# Mutations in an antibody Fv against a Massilia TlpA family protein disulfide reductase

Target, a TlpA family protein disulfide reductase from Massilia: MKFRAARWLSCLAGLVLAGAAHAATVPAPGQQVALPQLAAAAGVSPSLMQGKVVVVAWFASWCPYCMHEAPQLQRLFAANQDRIVVVGVNVEKGDPGQAAKVKEWVARFGWTFPVVLDGTALERVTGKPKGIPSMVVLGRSGVVHQVESGEMLDEDFEDIAAFARREVP

Starting Fv, with heavy (HC) and light (LC) chains each numbered sequentially: VH: QVQLVESGGGLVKPGGSLRLSCAASGFTFSDYYMSWVRQAPGKGLEWVGRITIKSKSYTTDYAAPVKGRFTFSRDDSKNTLYLQMSSLKTEDTALYYCTTDQPEYSLDGPAVQYWGQGTLVTVSS VL: DIQMTQSPSSLSASVGDRVTITCRASQSISYALNWYQQKPGKAPKFLIYAASRLAGGVPSRFRGSGSGTDFTLTISSLQPEDFATYYCQQLYEYPYTFGQGTKVEIK

Predicted starting complex, target first:
């Protein structure tokens, strides 16, 4: 997988120094993410996110694997809105025409969940992935359930839906 | 130093079978989706297919001309990609390249893609 | 399948010339386009991804542009080592089809 080098480095970045959160990587399964801060950074009401499974997905408008999974991510969200909150994070901050590219992407793939154009605040809460696509799945209390690097397949999305049904009956 | 080395090419009659190998070194092979790309003599590049990794159940996609006749597999313990060809046709005559499926899209470094030098398959009566 | 059509099929140019190669997709592929350079007897070399982003180690005289259906590879000042065949490839959907190639001859 093209993103595997970034995952290897996550273990090293787990030795967080004071004020060094910007070097942190996405937390491992079983670690805690602060949902209220995540909701604030994503522009989502904390009450809407509370008690639900949270999916954070990083993408770029030029990323072929991201394009492959984009319809599946929307289907997951649309079918599970009472159990799942999805937040897309675009990694092209500072690139010319970012907002227009993301608007075109959202329209093309029919995304109806929030997309963050500036992931800086969010990434202080979740850590920053080394590559794309990347996805973090959090349980209802903010505990990391699953971290994925690279293309997600139909079965992966089905597994997330099944987890959400167990987590939020 | 990254290396991809194809082998197993040769002369085979139409309807025959052949198995190609691609030995990988210098990177964590088990982390990479792998592809075969072929090039008929004097012609352009043609994507043949790809195989994913263990965590994605080694799923495959193939180009229409080879679907049902070609099978990709891999042995991660041997860092080796395989292409099993059957029911070969003269149209399958080509230099077969092993490659990483897509360029590496690291946010921290340069985008790279690894290619072998190819192994020649000739399908002729 | 998405068809990729390159133009011209071949061209001759002198060292120092600006060279332009086009690639047209049969449907919109957004930015999902790579360019490759292939010299005789060698494997293809990855040149450009995402329509306009240079691969590692690629000289800045190479530039990619375009989106949707129409894409361009430009070499701003042709060098002797740029004599090669150039291919575009779409990565929007499987099968990841290539263009038929453009041969650049230097004289």
């Amino acid at each position: 997988m093209k993103f595997r080098a970034a995952r290897w480095l996550s273990c090293l970045a787990g030795l967080v120094l004071a004020g060094a959160a910007h070097a942190a990587t996405v937390p491992a399964p079983g670690q805690q993410v602060a949902l209220p801060q995540l909701a604030a950074a994503a522009g989502v009401s904390p009450s809407l996110m509370q008690g639900k499974v949270v999916v954070v997905a990083w993408f770029a408008s030029w990323c072929p694997y991201c394009m492959h999974e984009a319809p599946q991510l929307q289907r997951l969200f649309a079918a599970n809105q009472d159990r799942i909150v999805v937040v897309g994070v675009n990694v092209e901050k500072g690139d010319p025409g970012q907002a227009a590219k993301v608007k075109e992407w959202v329209a093309r793939f029919g995304w109806t969940f929030p997309v963050v154009l500036d992931g800086t605040a969010l990434e202080r809460v979740t850590g920053k992935p080394k590559g794309i696509p990347s996805m973090v799945v959090l349980g209802r209390s903010g505990v990391v359930h699953q971290v994925e690097s690279g293309e997600m397949l139909d079965e992966d999305f089905e597994d997330i839906a099944a987890f959400a049904r167990r987590e939020v009956p | 130093q990254v290396q991809l080395v194809e082998s197993g090419g040769g002369l085979v009659k139409p309807g025959g079978s052949l198995r190609l190998s691609c030995a990988a070194s210098g990177f964590t092979f088990s982390d990479y989706y792998m592809s075969w790309v072929r090039q008929a003599p004097g012609k352009g590049l043609e994507w043949v297919g790809r195989i994913t990794i263990k965590s994605k159940s080694y799923t495959t996609d193939y180009a229409a001309p080879v679907k049902g006749r070609f099978t990709f597999s891999r042995d991660d313990s041997k860092n080796t990609l395989y292409l099993q060809m059957s029911s070969l046709k003269t149209e399958d005559t080509a230099l077969y390249y092993c490659t990483t499926d897509q360029p590496e899209y690291s946010l921290d470094g340069p985008a790279v893609q690894y290619w072998g030098q190819g192994t020649l398959v000739t399908v002729s009566s | 399948d998405i068809q990729m059509t390159q133009s011209p099929s071949s061209l001759s140019a002198s060292v120092g010339d600006r060279v332009t190669i086009t690639c047209r997709a049969s449907q919109s592929i957004s930015y999902a386009l790579n360019w490759y350079q292939q010299k005789p007897g060698k494997a293809p070399k990855f040149l450009i991804y995402a329509a306009s982003r240079l691969a590692g180690g690629v000289p800045s005289r190479f530039r990619g542009s375009g989106s949707g259906t129409d894409f361009t590879l430009t070499i701003s000042s042709l060098q002797p080592e740029d004599f090669a065949t150039y291919y575009c490839q779409q990565l929007y959907e499987y099968p990841y089809t290539f263009g038929q190639g453009t041969k650049v001859e230097i004289k």

All structures and binding outcomes here are computed predictions, and nothing has been measured.

## LC Y to R at position 31 and LC E to T at position 93

Together these mutations are expected to reduce affinity. Originally, LC Y31 in CDR-L1 rests against target W62 and K101, while LC E93 in CDR-L3 only grazes target H68. The candidate cannot be placed reliably on the target, so its contacts are unknown. Arginine may be unwelcome beside a lysine, but neither mutation can be singled out.

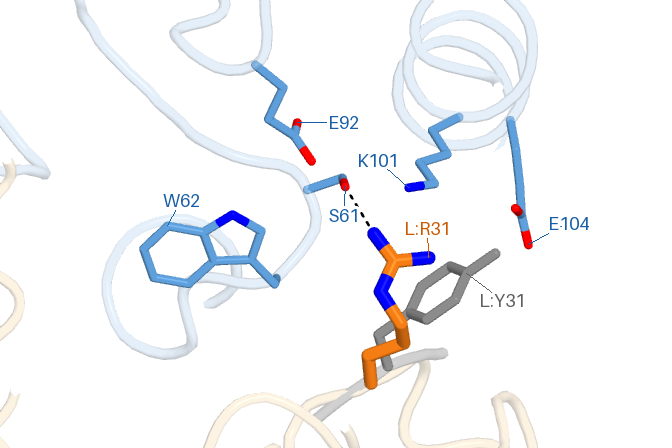
LC Y to R at position 31 near target W62 and K101, with the old side chain gray, the new one orange and target residues blue. Throughout, dashed lines are the polar contacts of just the one model drawn; the text counts only contacts that most of the models share.

## HC D to E at position 101 and LC Y to R at position 49

Predicted binding is improved, and this pair becomes the running best. In CDR-H3, HC E101 keeps the aspartate's hydrogen bond to target Y65 and now also lies against it, plausibly thanks to its extra methylene. LC framework position 49 loses its contact with target W62.

The pose shifts too. HC P103 gains a backbone hydrogen bond with target E151, HC E104 bonds to target S149, and HC Y105 replaces HC Q102 in packing against target Y65. This candidate alone cannot divide the credit between the mutations.

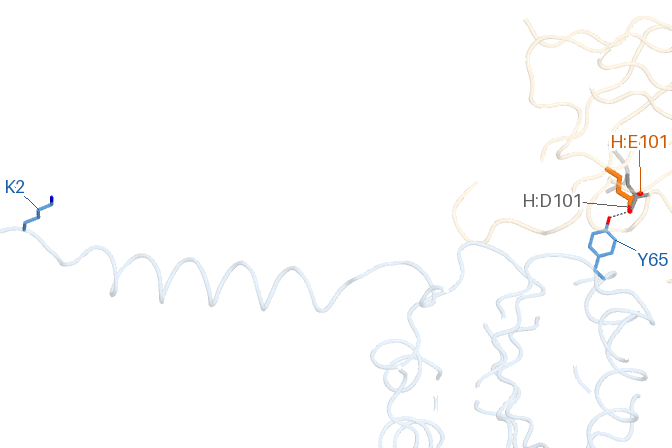
HC D to E at position 101, with target K2 and Y65.

## LC A to L at position 32

The predicted effect of leucine at this CDR-L1 position is negative. Alanine touches target P64, while leucine also reaches W62, C63 and M67. However, neighboring LC Y31 loses target W62, suggesting that the extra bulk disrupts an already snug fit. Alanine stays.

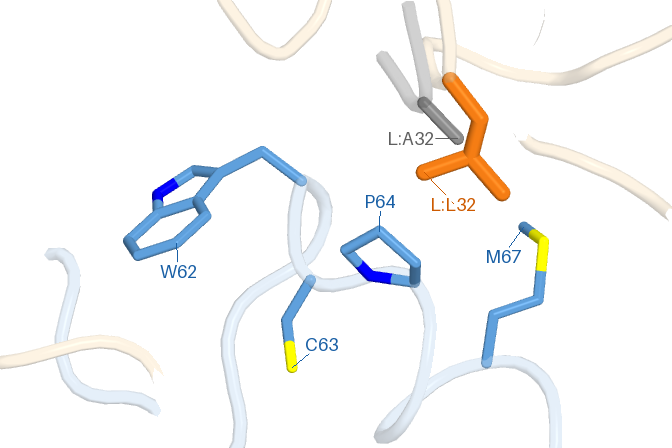
LC A to L at position 32, with target W62, C63, P64 and M67.

## HC G to E at position 109

Glutamate at this CDR-H3 position is expected to enhance affinity and joins the running best. Neither residue touches the target consistently, so contacts do not explain the gain. Replacing a flexible glycine might steady the loop.

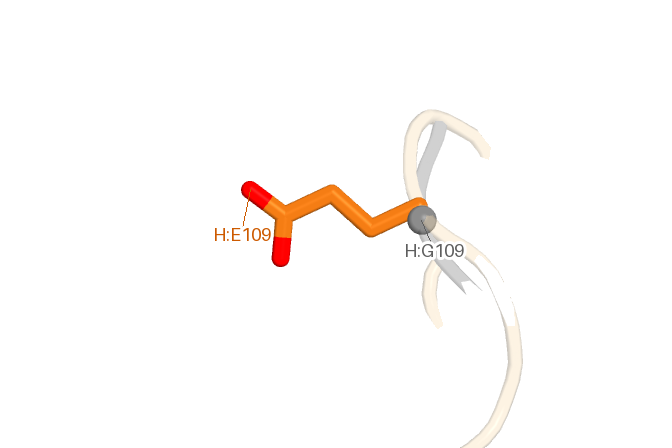
HC G to E at position 109, with no target residue close enough to draw.

## LC Y to F at position 92

Predicted binding is essentially unchanged by this CDR-L3 mutation, and tyrosine is kept. Phenylalanine loses the contact with target M67 but preserves the backbone hydrogen bond to target H68, which needs no side-chain hydroxyl.

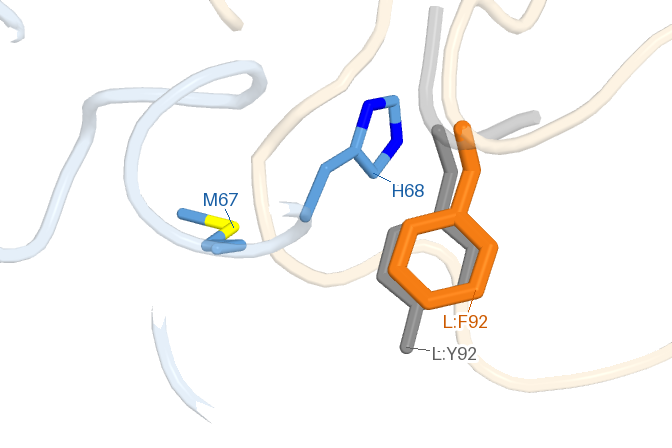
LC Y to F at position 92, with target M67 and H68.

## HC Y to P at position 105

With proline at this CDR-H3 position, the candidate is far inferior by the score and is dropped. Tyrosine lies across target W62, C63, P64 and Y65, whereas proline keeps only W62 from that patch. The backbone hydrogen bond with target I132 survives, but the one between HC P103 and target E151 disappears, and new packing by HC E104 does not compensate. Losing the broad aromatic surface is a likely cause, perhaps compounded by proline's constraint on the loop.

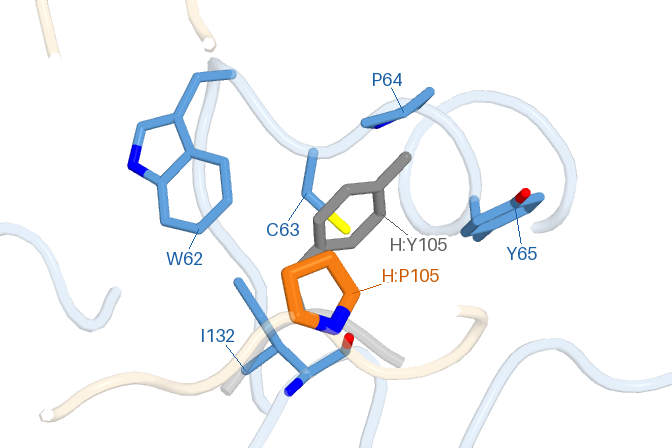
HC Y to P at position 105, with target W62, C63, P64, Y65 and I132.

## LC E to Q at position 93

Removing this CDR-L3 charge has a neutral predicted effect, so the running best stands. Glutamate and glutamine both just brush target H68, which suggests that the charge contributes little.

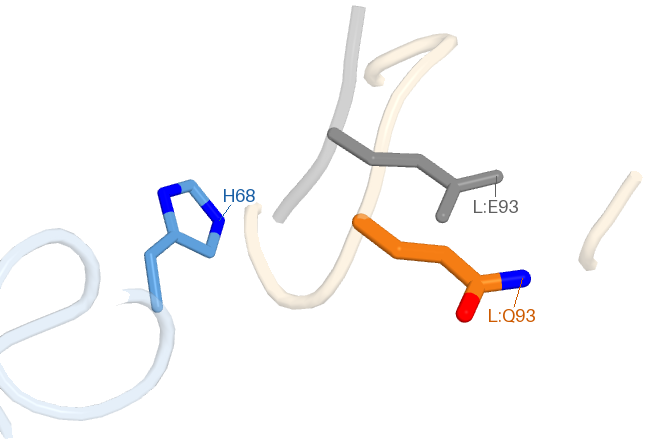
LC E to Q at position 93, with target H68.

## HC Q to E at position 113

Adding a charge here in CDR-H3 leaves predicted binding about the same, and glutamine remains. Neither side chain makes a lasting target contact, consistent with a position outside the interface.

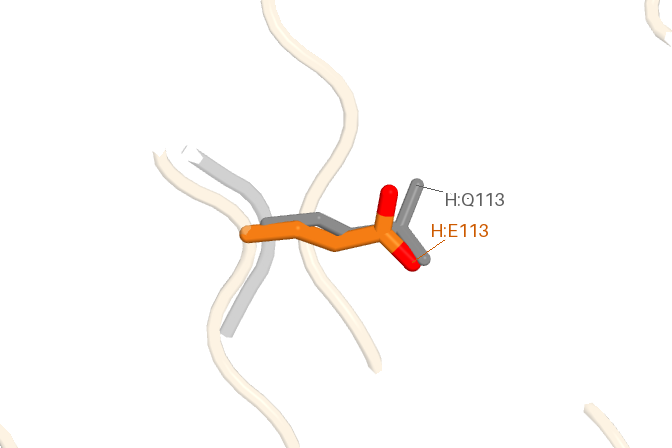
HC Q to E at position 113, with no target residue close enough to draw.

## LC R to Y at position 49

Restoring the original framework tyrosine is superior by the score and gives a new running best. In this pose neither residue holds a target contact, so the reason is unclear. Elsewhere, HC T59 picks up target L153 and LC Y31 loses target S61. The result suggests that the earlier paired gain came from HC E101 rather than LC R49.

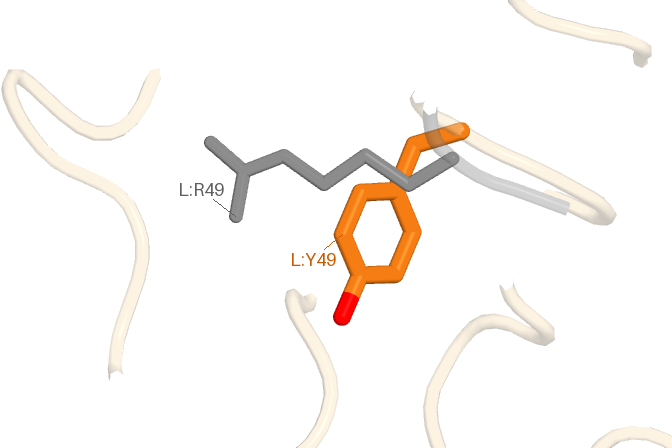
LC R to Y at position 49, with no target residue close enough to draw.

## HC Y to R at position 105 and LC A to V at position 50

Predicted binding is reduced, and neither mutation is carried forward. HC R105 retains target W62, Y65 and the backbone bond with I132, but gives up C63 and P64. In CDR-L2, LC V50 keeps alanine's contact with target W62 and adds P64. Arginine may cover this largely nonpolar patch less well than tyrosine, echoing the proline result, though valine could also be responsible.

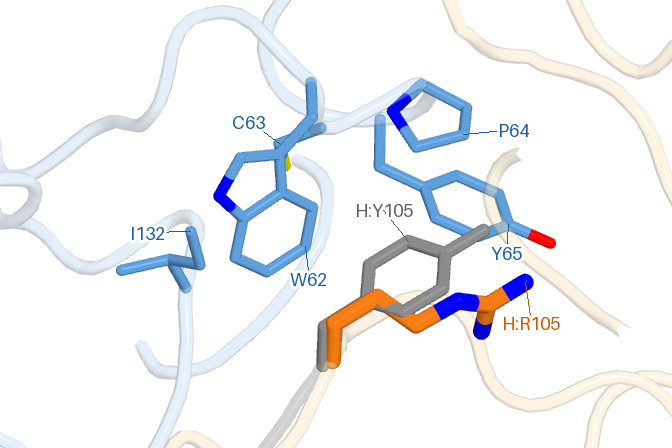
HC Y to R at position 105, with target W62, C63, P64, Y65 and I132.

## HC K to W at position 56

Tryptophan at this CDR-H2 position is expected to reduce affinity sharply and is not kept. Lysine forms salt bridges with target E148 and D156 and a hydrogen bond to the backbone of target E151. The candidate yields no trustworthy binding pose, probably because a bulky, neutral ring cannot replace a positive charge in this acidic patch.

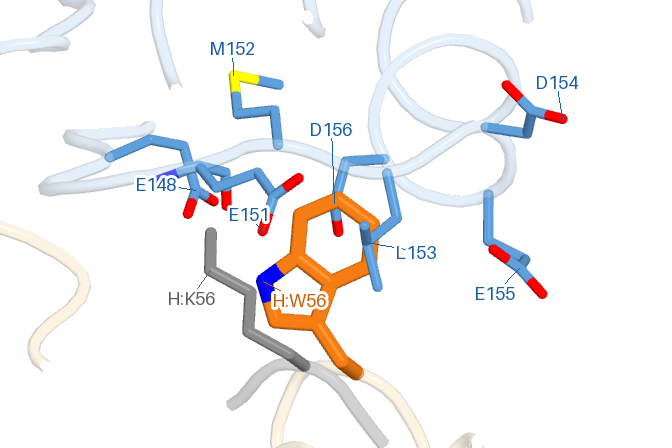
HC K to W at position 56, laid onto the earlier design's pose, with target E148, E151, L153 and D156.

## HC Q to N at position 102

The predicted effect of shortening this CDR-H3 side chain is positive, and asparagine enters the running best. Glutamine has a backbone hydrogen bond to target Y65, which asparagine hardly reaches. Meanwhile, HC E104 settles against target G131, S149 and G150, although it loses its hydrogen bond to the G150 backbone. HC Y33 and T59 also lose contacts. With such mixed changes, better seating of the loop is only a tentative explanation.

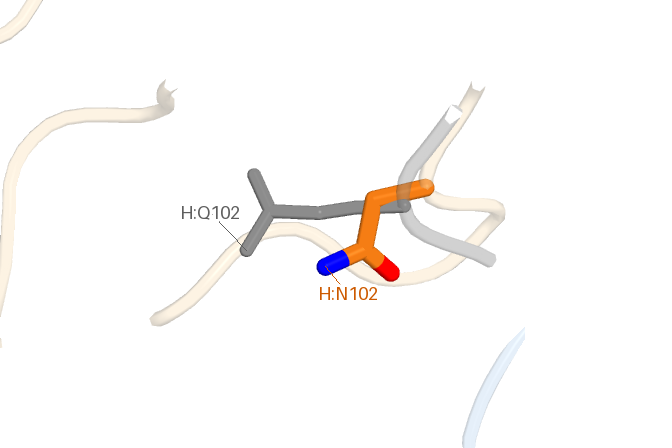
HC Q to N at position 102, with no target residue close enough to draw.

## LC Y to N at position 31

Predicted binding falls steeply with asparagine in this CDR-L1 position, so tyrosine stays. Both residues touch target W62, but nearby LC S28 loses its hydrogen bond to target R108. The contacts only partly explain so large a drop. A small amide probably offers tryptophan a poorer surface than an aromatic ring does.

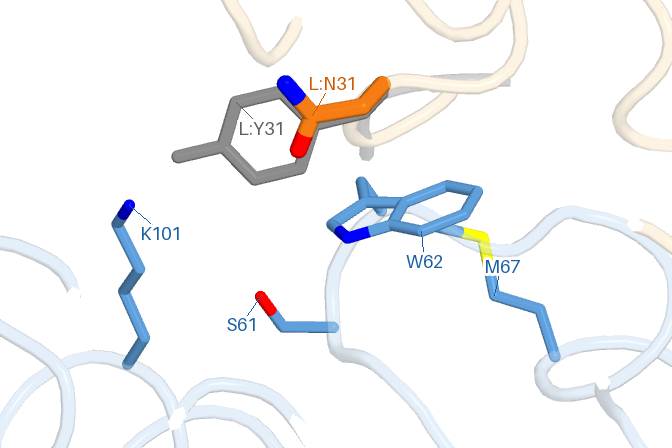
LC Y to N at position 31, with target S61, W62, M67 and K101.

## LC Y to F at position 92, in the updated background

This CDR-L3 mutation again ties by the score, leaving the running best as it is. Phenylalanine now keeps both the contact with target M67 and the backbone bond to H68, and it also touches target R108. The hydroxyl appears dispensable in either background.

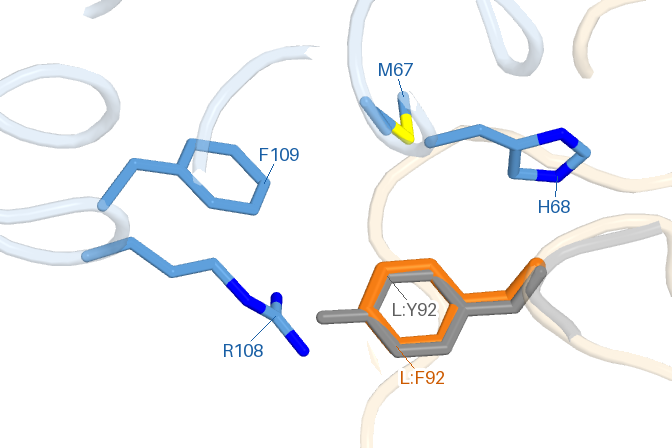
LC Y to F at position 92, with target M67, H68, R108 and F109.

## HC K to I at position 56

Isoleucine at this CDR-H2 position has a strongly negative predicted effect, and lysine is retained. Isoleucine nestles against target E151, M152 and L153, but forfeits the salt bridges with E148 and D156 and the hydrogen bond to the E151 backbone. HC P103 also loses its bond with target E151. Together with the tryptophan result, this suggests that hydrophobic contact cannot replace the charge.

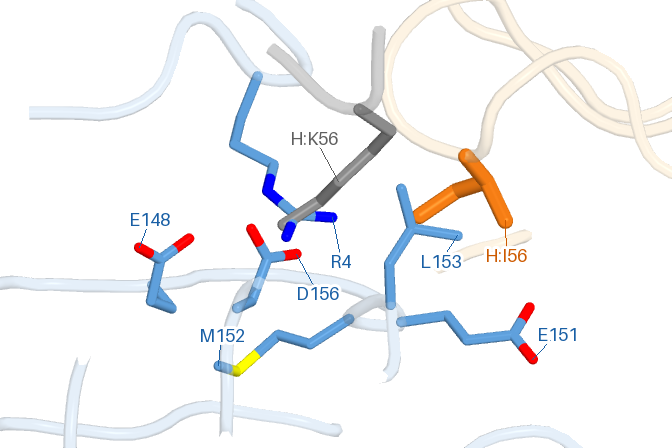
HC K to I at position 56, with target E148, E151, M152, L153 and D156.

## LC R to V at position 53

Valine at this CDR-L2 position is expected to reduce affinity greatly and is set aside. Arginine lies against target W62, where its long, positively charged side chain suits the aromatic ring. Valine seems too short to hold that contact. HC E101 also loses its packing against target Y65, and HC Y105 loses target C63, so the disturbance appears to reach CDR-H3.

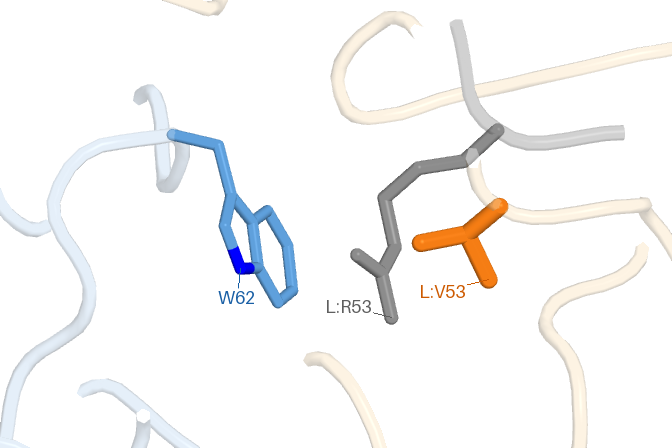
LC R to V at position 53, with target W62.

## The final design

The best design overall carries HC D to E at position 101, Q to N at position 102 and G to E at position 109, all in CDR-H3, with the LC back at its starting sequence. Its predicted binding is greatly improved over the start, and its interface is modelled with confidence.

Final sequence: VH: QVQLVESGGGLVKPGGSLRLSCAASGFTFSDYYMSWVRQAPGKGLEWVGRITIKSKSYTTDYAAPVKGRFTFSRDDSKNTLYLQMSSLKTEDTALYYCTTENPEYSLDEPAVQYWGQGTLVTVSS VL: DIQMTQSPSSLSASVGDRVTITCRASQSISYALNWYQQKPGKAPKFLIYAASRLAGGVPSRFRGSGSGTDFTLTISSLQPEDFATYYCQQLYEYPYTFGQGTKVEIK

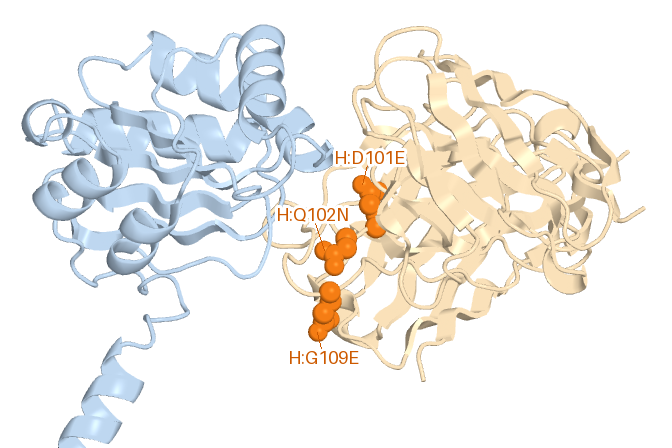
The whole final complex, with the target pale blue, the binder pale orange and side chains that differ from the start as orange spheres.

## What this target wants from a binder

The predictions favor broad side chains around the target's W62 to Y65 stretch: tyrosine at HC 105 and LC 31, and a long arginine at LC 53 against W62. Small alanine is preferred to leucine at LC 32, beside target P64. At the acidic patch of target E148 and D156, they favor a positive charge, supplied by HC K56.

In CDR-H3, the models support glutamate at HC 101 against target Y65, with HC N102 and E109 apparently helping indirectly. HC P103, Y105 and L107 make backbone hydrogen bonds with target E151, I132 and K130, respectively, so the loop's shape looks worth preserving. LC 92, near target M67 and H68, accepts tyrosine or phenylalanine, while LC 93 and HC 113 accept glutamate or glutamine.

The predictions argue against hydrophobic replacements for HC K56, proline at HC 105, shorter side chains at LC 31 or 53, and arginine at LC 49. Extra contacts alone, as with leucine at LC 32, do not ensure better predicted binding.